Side-chain replacements in a minibinder for LppI

The target was LppI, a lipoprotein from the Mycobacteriaceae, and the sequence used may represent one domain of it.

Target sequence: MPIDEAIKWIEAGPPIDAAQYHIALRGSVTTDLGDDIAFTTPAGTTCMTDAKHGAPGLACLVEFTNPPPRPPDVYGQWKGGWVDFDGGSVQVGSAHGDPGRFANGQGRELPYDTSLSFGDYRCRTDASALFCVNYAKQSAVRLSADGADAYACARQVTPPPGIGVQYVC

Starting binder, 77 residues: MERREVFLKLPYEEIRPLLNDFEEEGPPTNLTYDERQAKIKEILKKHGVTVPPGSYVEVLFRRIPGTDYADVKFVIR

Computed backbone of the complex, before any changes:
Amino acid sequence: MPIDEAIKWIEAGPPIDAAQYHIALRGSVTTDLGDDIAFTTPAGTTCMTDAKHGAPGLACLVEFTNPPPRPPDVYGQWKGGWVDFDGGSVQVGSAHGDPGRFANGQGRELPYDTSLSFGDYRCRTDASALFCVNYAKQSAVRLSADGADAYACARQVTPPPGIGVQYVC
Amino acid sequence: MERREVFLKLPYEEIRPLLNDFEEEGPPTNLTYDERQAKIKEILKKHGVTVPPGSYVEVLFRRIPGTDYADVKFVIR
Repeated sequence: MPIDEAIKWIEAGPPIDAAQYHIALRGSVTTDLGDDIAFTTPAGTTCMTDAKHGAPGLACLVEFTNPPPRPPDVYGQWKGGWVDFDGGSVQVGSAHGDPGRFANGQGRELPYDTSLSFGDYRCRTDASALFCVNYAKQSAVRLSADGADAYACARQVTPPPGIGVQYVC
Repeated sequence: MERREVFLKLPYEEIRPLLNDFEEEGPPTNLTYDERQAKIKEILKKHGVTVPPGSYVEVLFRRIPGTDYADVKFVIR
């Protein structure tokens, strides 16, 4: 699917009020994320920004059927389902020493047939996948149990140490 | 802002208080996000590494088999 078609599909989802997506829940504890966002999909993908702590872009935890394997020289815990999408690249699988932003729990669910806009991003989900576009970089990602598909990020490169797969947009 | 990596070989006991929900070894700690950051920055200061205020530091480590030491990577951003 061309990126123009992905963007058109995302934009066909009526915008949802983003005000509901600045909180995260962990059990009965609610955390105010300020300008950062958090959301989940009905399929169980959880996504957050963390600009408060200087992290660029969007991170998502995806339950991949066949995640990239742990490289042999990685420190910390391997999270094959951790996806970073900053608009300029898509990184799938990375090593982490802590949950980072996800320690705050999870955001509210993003319903089907809506879209959520925040910063340079707009995201829409259906039963099969979560789609997110970065308007500033004119790139997009599709996240599903089958993997991550990068749009306008066609060049797969050798990833940095500690990263499973990287696409450059 | 700038991503910076620091590698140290440290006694495992020095990093043991930093264990969290992601750890596969040992019990998780109840440190908050901010408490964990403060403790990491204290360790770095002890070893001559200064971190700008407001920076986030992630600690990744792996025990060195047969020793009381760990290889430790600090990612500062």

The site centred on two target segments, Y75 to W82 and A95 to N104, with R26 and the loop bearing H53 nearby. All structures and effects on binding described here came from computer prediction, and none was measured. Each variant was compared with the parent sequence, the best design up to that point.

The replacements E24->Y, in a binder loop, and Y56->W, in its second strand, left predicted binding about the same. Y24 reached target P99, while W56 stayed against target H53 but lacked the tyrosine's hydrogen bond to D98. The gain and loss may have cancelled.

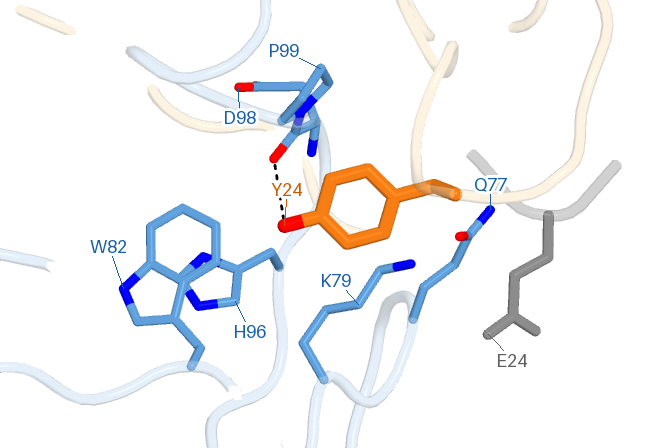
E24->Y near target Q77 and P99, with the old binder superposed on the new pose, the old side chain gray, the new one orange and the target blue. Here and below, any dashes link polar atoms that lie close in one sampled model; the description keeps to bonds found in a majority of the models.

With F22->H in the loop and L60->I in the second strand, predicted binding was weaker. The variant could not be placed reliably. F22 had lain among target K79, W82, H96, D98 and P99, and L60 against Y75, G76, A95 and H96, so either a more polar ring or altered branching could have spoiled the packing.

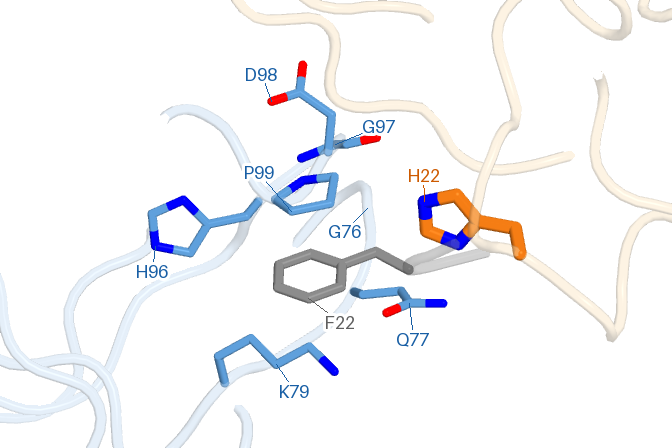
F22->H superposed on the earlier pose, near target K79, H96 and P99.

The loop replacements E23->K and E24->Q were predicted to be harmless. Both glutamates had only grazed the target, so their charges probably mattered little. Binder D21 lost its salt bridge to target R26, and F22 its backbone hydrogen bond to Q77, without evident cost.

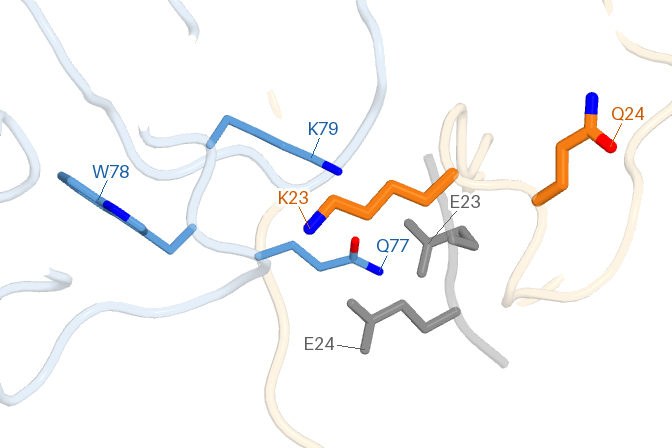
E23->K and E24->Q near target Q77 and K79, with the old binder superposed on the new pose.

Combining N20->F in the loop with Y56->Q made little difference to the modelled interface. F20 still lay against target D98 and P99, exchanging a hydrogen bond to the G97 backbone for one from its own backbone to Q77. Q56 kept the contact with H53 but not the bond to D98, which again looked dispensable.

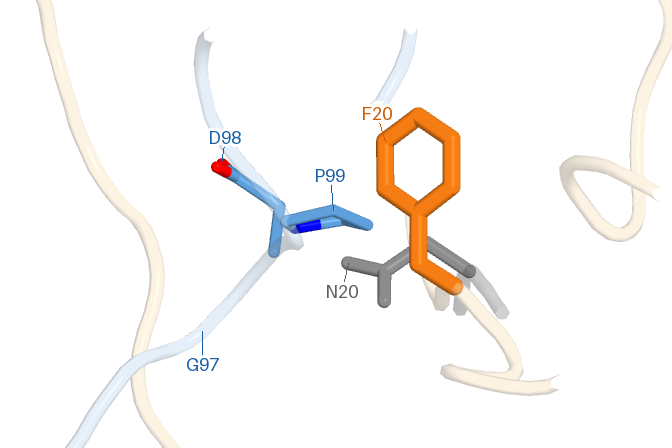
N20->F beside target G97, D98 and P99.

F61->A in the second strand and K73->R in the third brought neither a predicted gain nor a loss. The backbone hydrogen bond from position 61 to target G76 disappeared, but binder V59 formed one with G97, perhaps compensating. R73, also long and positive, rested on target Y75 as the lysine had.

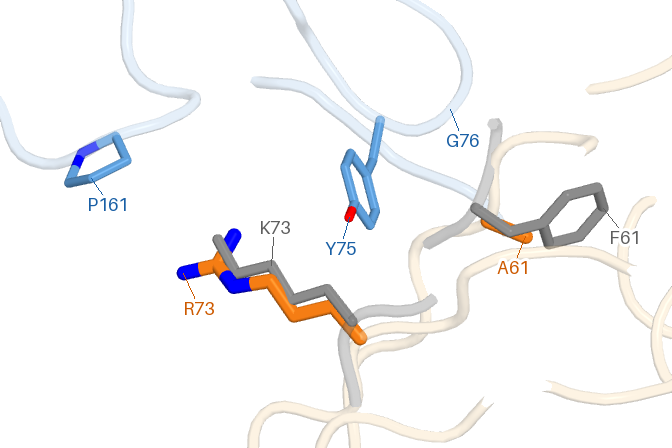
F61->A and K73->R near target Y75 and G76.

Predicted binding held steady with E58->I and V59->H, neighbours in the second strand. I58 still touched target H96, shedding both the glutamate's hydrogen bonds and its unfavourable charge near D98. H59 made new hydrogen bonds to G97 and D98, while binder R36 lost its salt bridge to D98.

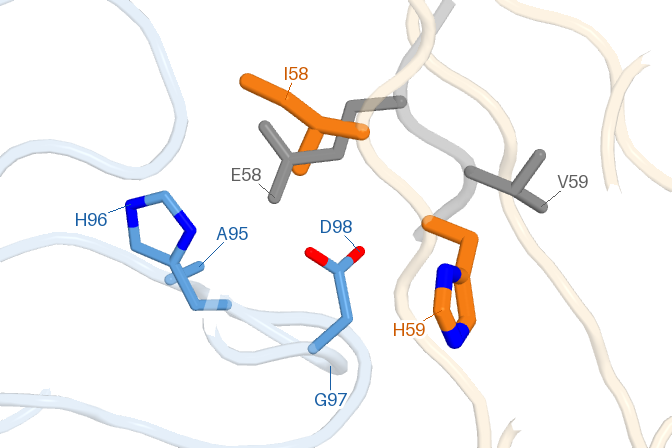
V59->H and E58->I beside target H96, G97 and D98.

F22->W together with E58->D produced a large predicted gain. The tryptophan kept the contacts with target K79, W82 and P99 and reached L61, giving up those with Q77, H96 and D98. The shorter D58 made no persistent contact. A larger ring plausibly filled this mostly nonpolar patch better, and shortening the acid may have eased repulsion from D98, but the two effects were not separated. This variant became the parent sequence.

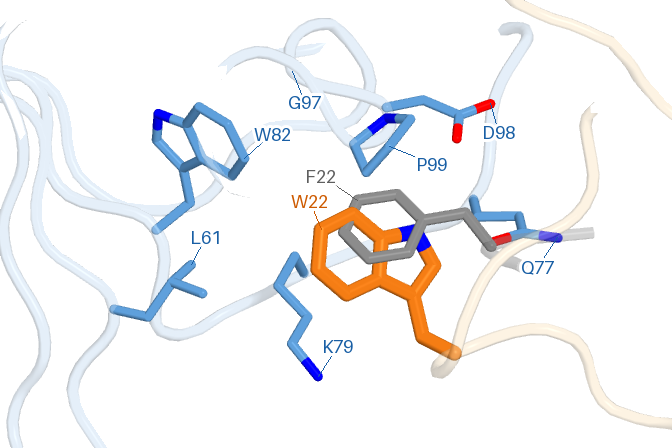
F22->W among target L61, K79, W82 and P99.

D71->N and K73->M, both in the third strand, were predicted to diminish binding sharply. Both positions still touched target Y75, so their own contacts did not explain the result. Elsewhere, binder F7 left Y75 and Y56 lost a bond to the K52 backbone, suggesting that the charged pair had helped position the sheet.

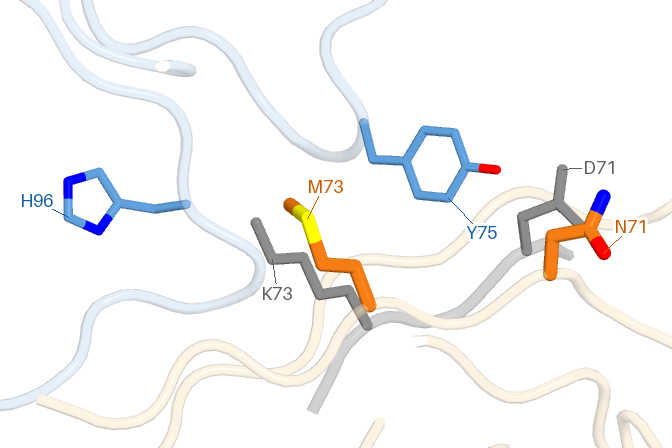
K73->M and D71->N beside target Y75 and H96.

The modelled interface deteriorated badly with Y33->S in the second helix and D71->W, and no dependable binding arrangement emerged. Serine could hardly span target H53 and G100 as the tyrosine had, and tryptophan may have crowded Y75.

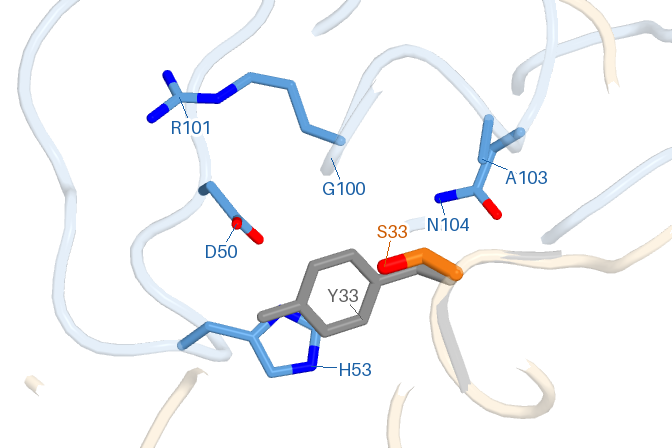
Y33->S near target H53, G100 and N104.

T32->S, in the loop before that helix, and Y33->H gave a large predicted loss. Position 32 had little contact either way. H33 actually added hydrogen bonds to target D50, H53 and the G100 backbone, but binder F7, R36 and Y56 lost contacts with Y75, P99 and K52, respectively. Local bonds may have come at the expense of the overall fit.

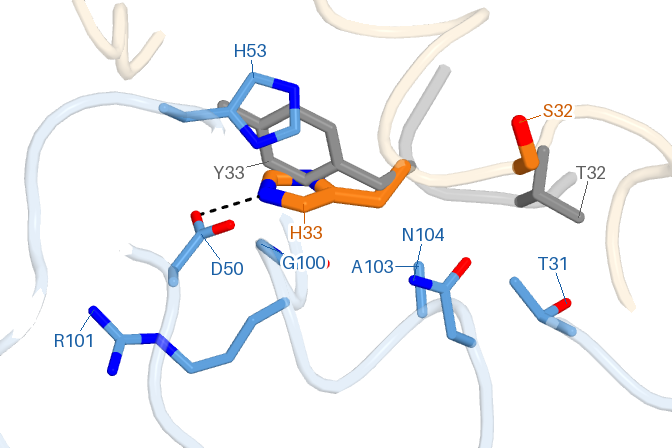
Y33->H and T32->S near target D50, H53, G100 and N104.

L60->I with F61->V was predicted to be very harmful, leaving the binder's position uncertain. In the parent sequence, L60 lay on target Y75 and H96, and the F61 backbone paired with G76. Side chains branched close to the backbone may fit poorly here, although neither variant carrying I60 tested it alone.

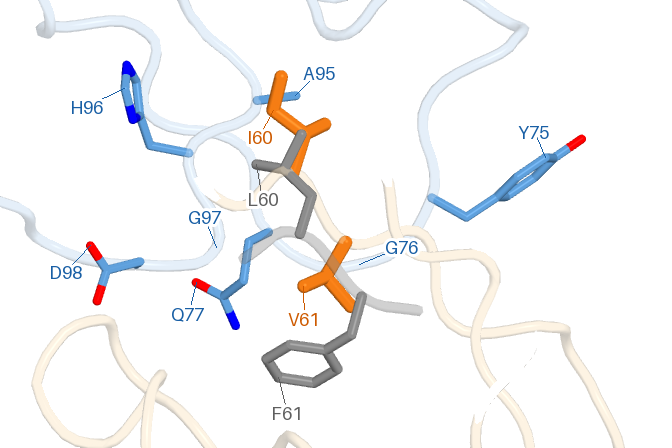
L60->I and F61->V near target Y75, G76 and H96.

Predicted binding was much weaker with L31->E, in a loop, and K73->E, and again the complex could not be modelled with any certainty. The L31 backbone had bonded to target R26, and K73 had rested on Y75. A glutamate beside that aromatic ring, and near the binder's own D71, was a plausible liability.

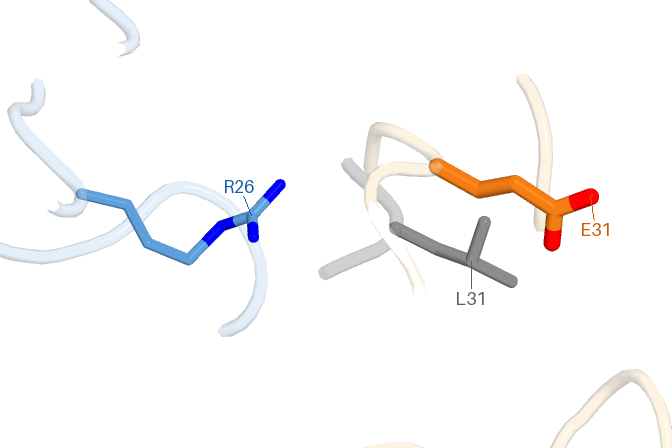
L31->E beside target R26.

D58->N and F61->I also led to a large predicted loss. N58 only brushed target H96 and D98, and I61 lost the backbone hydrogen bond to G76. Binder Y56 and R77 lost bonds to the backbones of target K52 and H53. Since A61 had been tolerated in the earlier parent sequence, branching seemed a likelier problem than losing the ring, though N58 may have contributed.

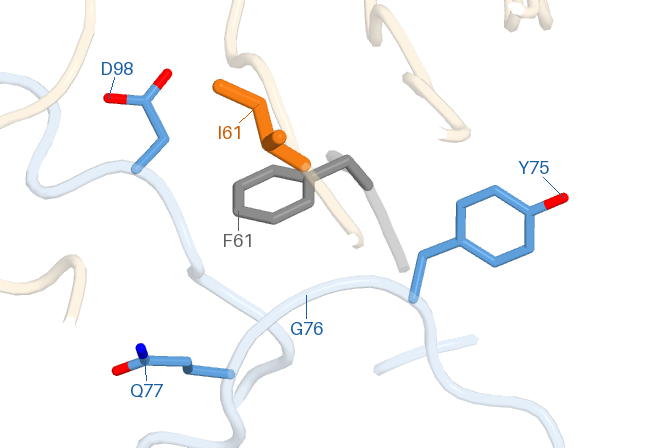
F61->I near target Y75 and G76.

N30->R, in a loop, and L60->K were predicted to diminish binding. R30 brought a positive charge close to target R26. K60 stayed on Y75 and bonded to the A95 backbone but left H96. Both charge repulsion and the loss of leucine's nonpolar packing could have been responsible.

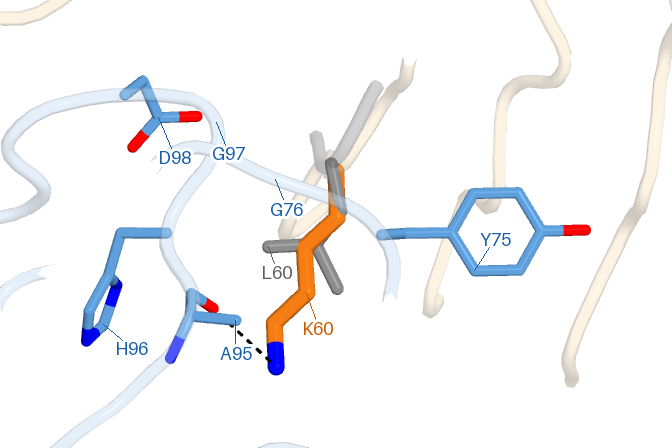
L60->K among target Y75, A95 and H96.

The modelled interface improved with L31->Q and, in the second helix, R36->I. Q31 lost the backbone bond to target R26, while I36 kept the contact with P99. Binder N20, Y33 and L60 gained contacts with R26, R101 and A95, respectively. A compact nonpolar group may suit the proline ring, though either replacement could have driven the gain. Both were carried into the new parent sequence.

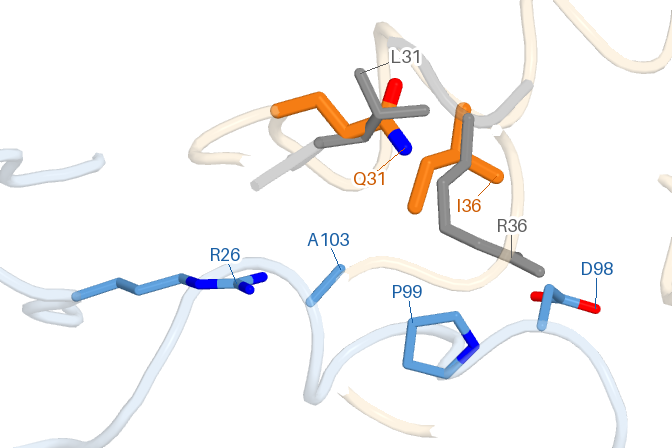
R36->I and L31->Q near target R26, P99 and A103.

L18->M in the first helix and V59->I were predicted to be strongly harmful. Position 18 remained marginal to the interface. I59 kept the backbone pairing with target G97 but pressed on D98 instead of bonding to it, and binder N20 and D21 lost their contacts with R26. H59 had been tolerated earlier while bonding to D98, so losing those bonds may have mattered more than added size.

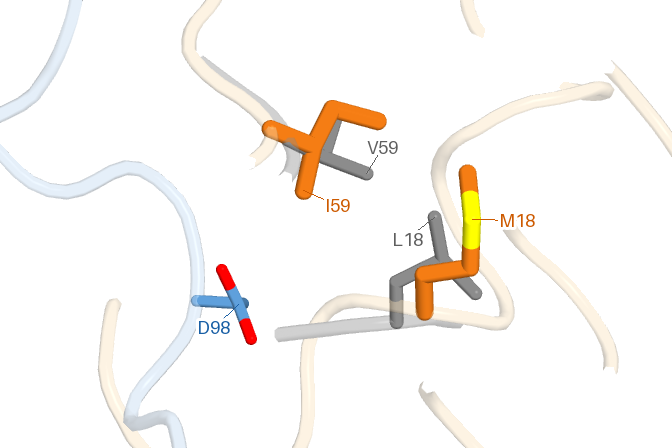
V59->I and L18->M near target D98.

The best design carried F22->W, L31->Q, R36->I and E58->D. Its interface was modelled with confidence, and its predicted binding was much stronger than that of the starting binder.

Final sequence: MERREVFLKLPYEEIRPLLNDWEEEGPPTNQTYDEIQAKIKEILKKHGVTVPPGSYVDVLFRRIPGTDYADVKFVIR

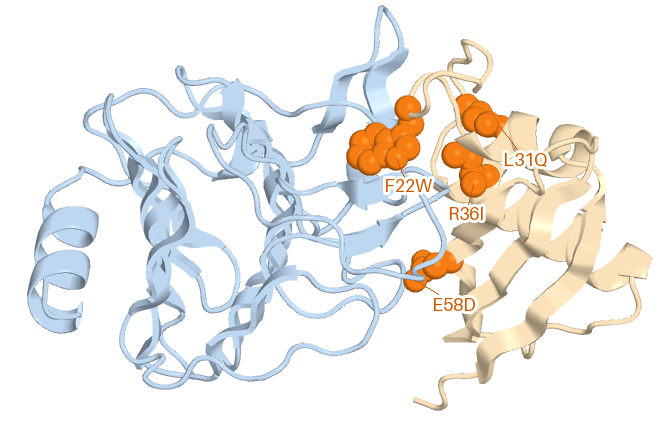
The final complex, with the target pale blue, the binder pale orange and the replaced side chains as orange spheres.

The predictions favored a large aromatic side chain at binder position 22, against target L61, K79, W82 and P99, and a second strand whose backbone paired with target G97 and D98 at V59 and with G76 at F61. Between these, leucine suited position 60, against Y75 and H96. They also favored tyrosine at 33, over target H53 and G100, and aspartate at 71 with a long positive side chain at 73, around Y75. Isoleucine at 36, a short acid at 58 and glutamine at 31 accompanied the gains, while positions 20, 23, 24 and 56 accepted changes in the starting binder.

The predictions disfavored variants with smaller polar residues at 22 or 33, isoleucine at 59 to 61, valine at 61, lysine at 60, loss of the charges at 71 and 73, or a positive charge beside target R26. Because replacements always came in pairs, these single-position preferences remained inferences.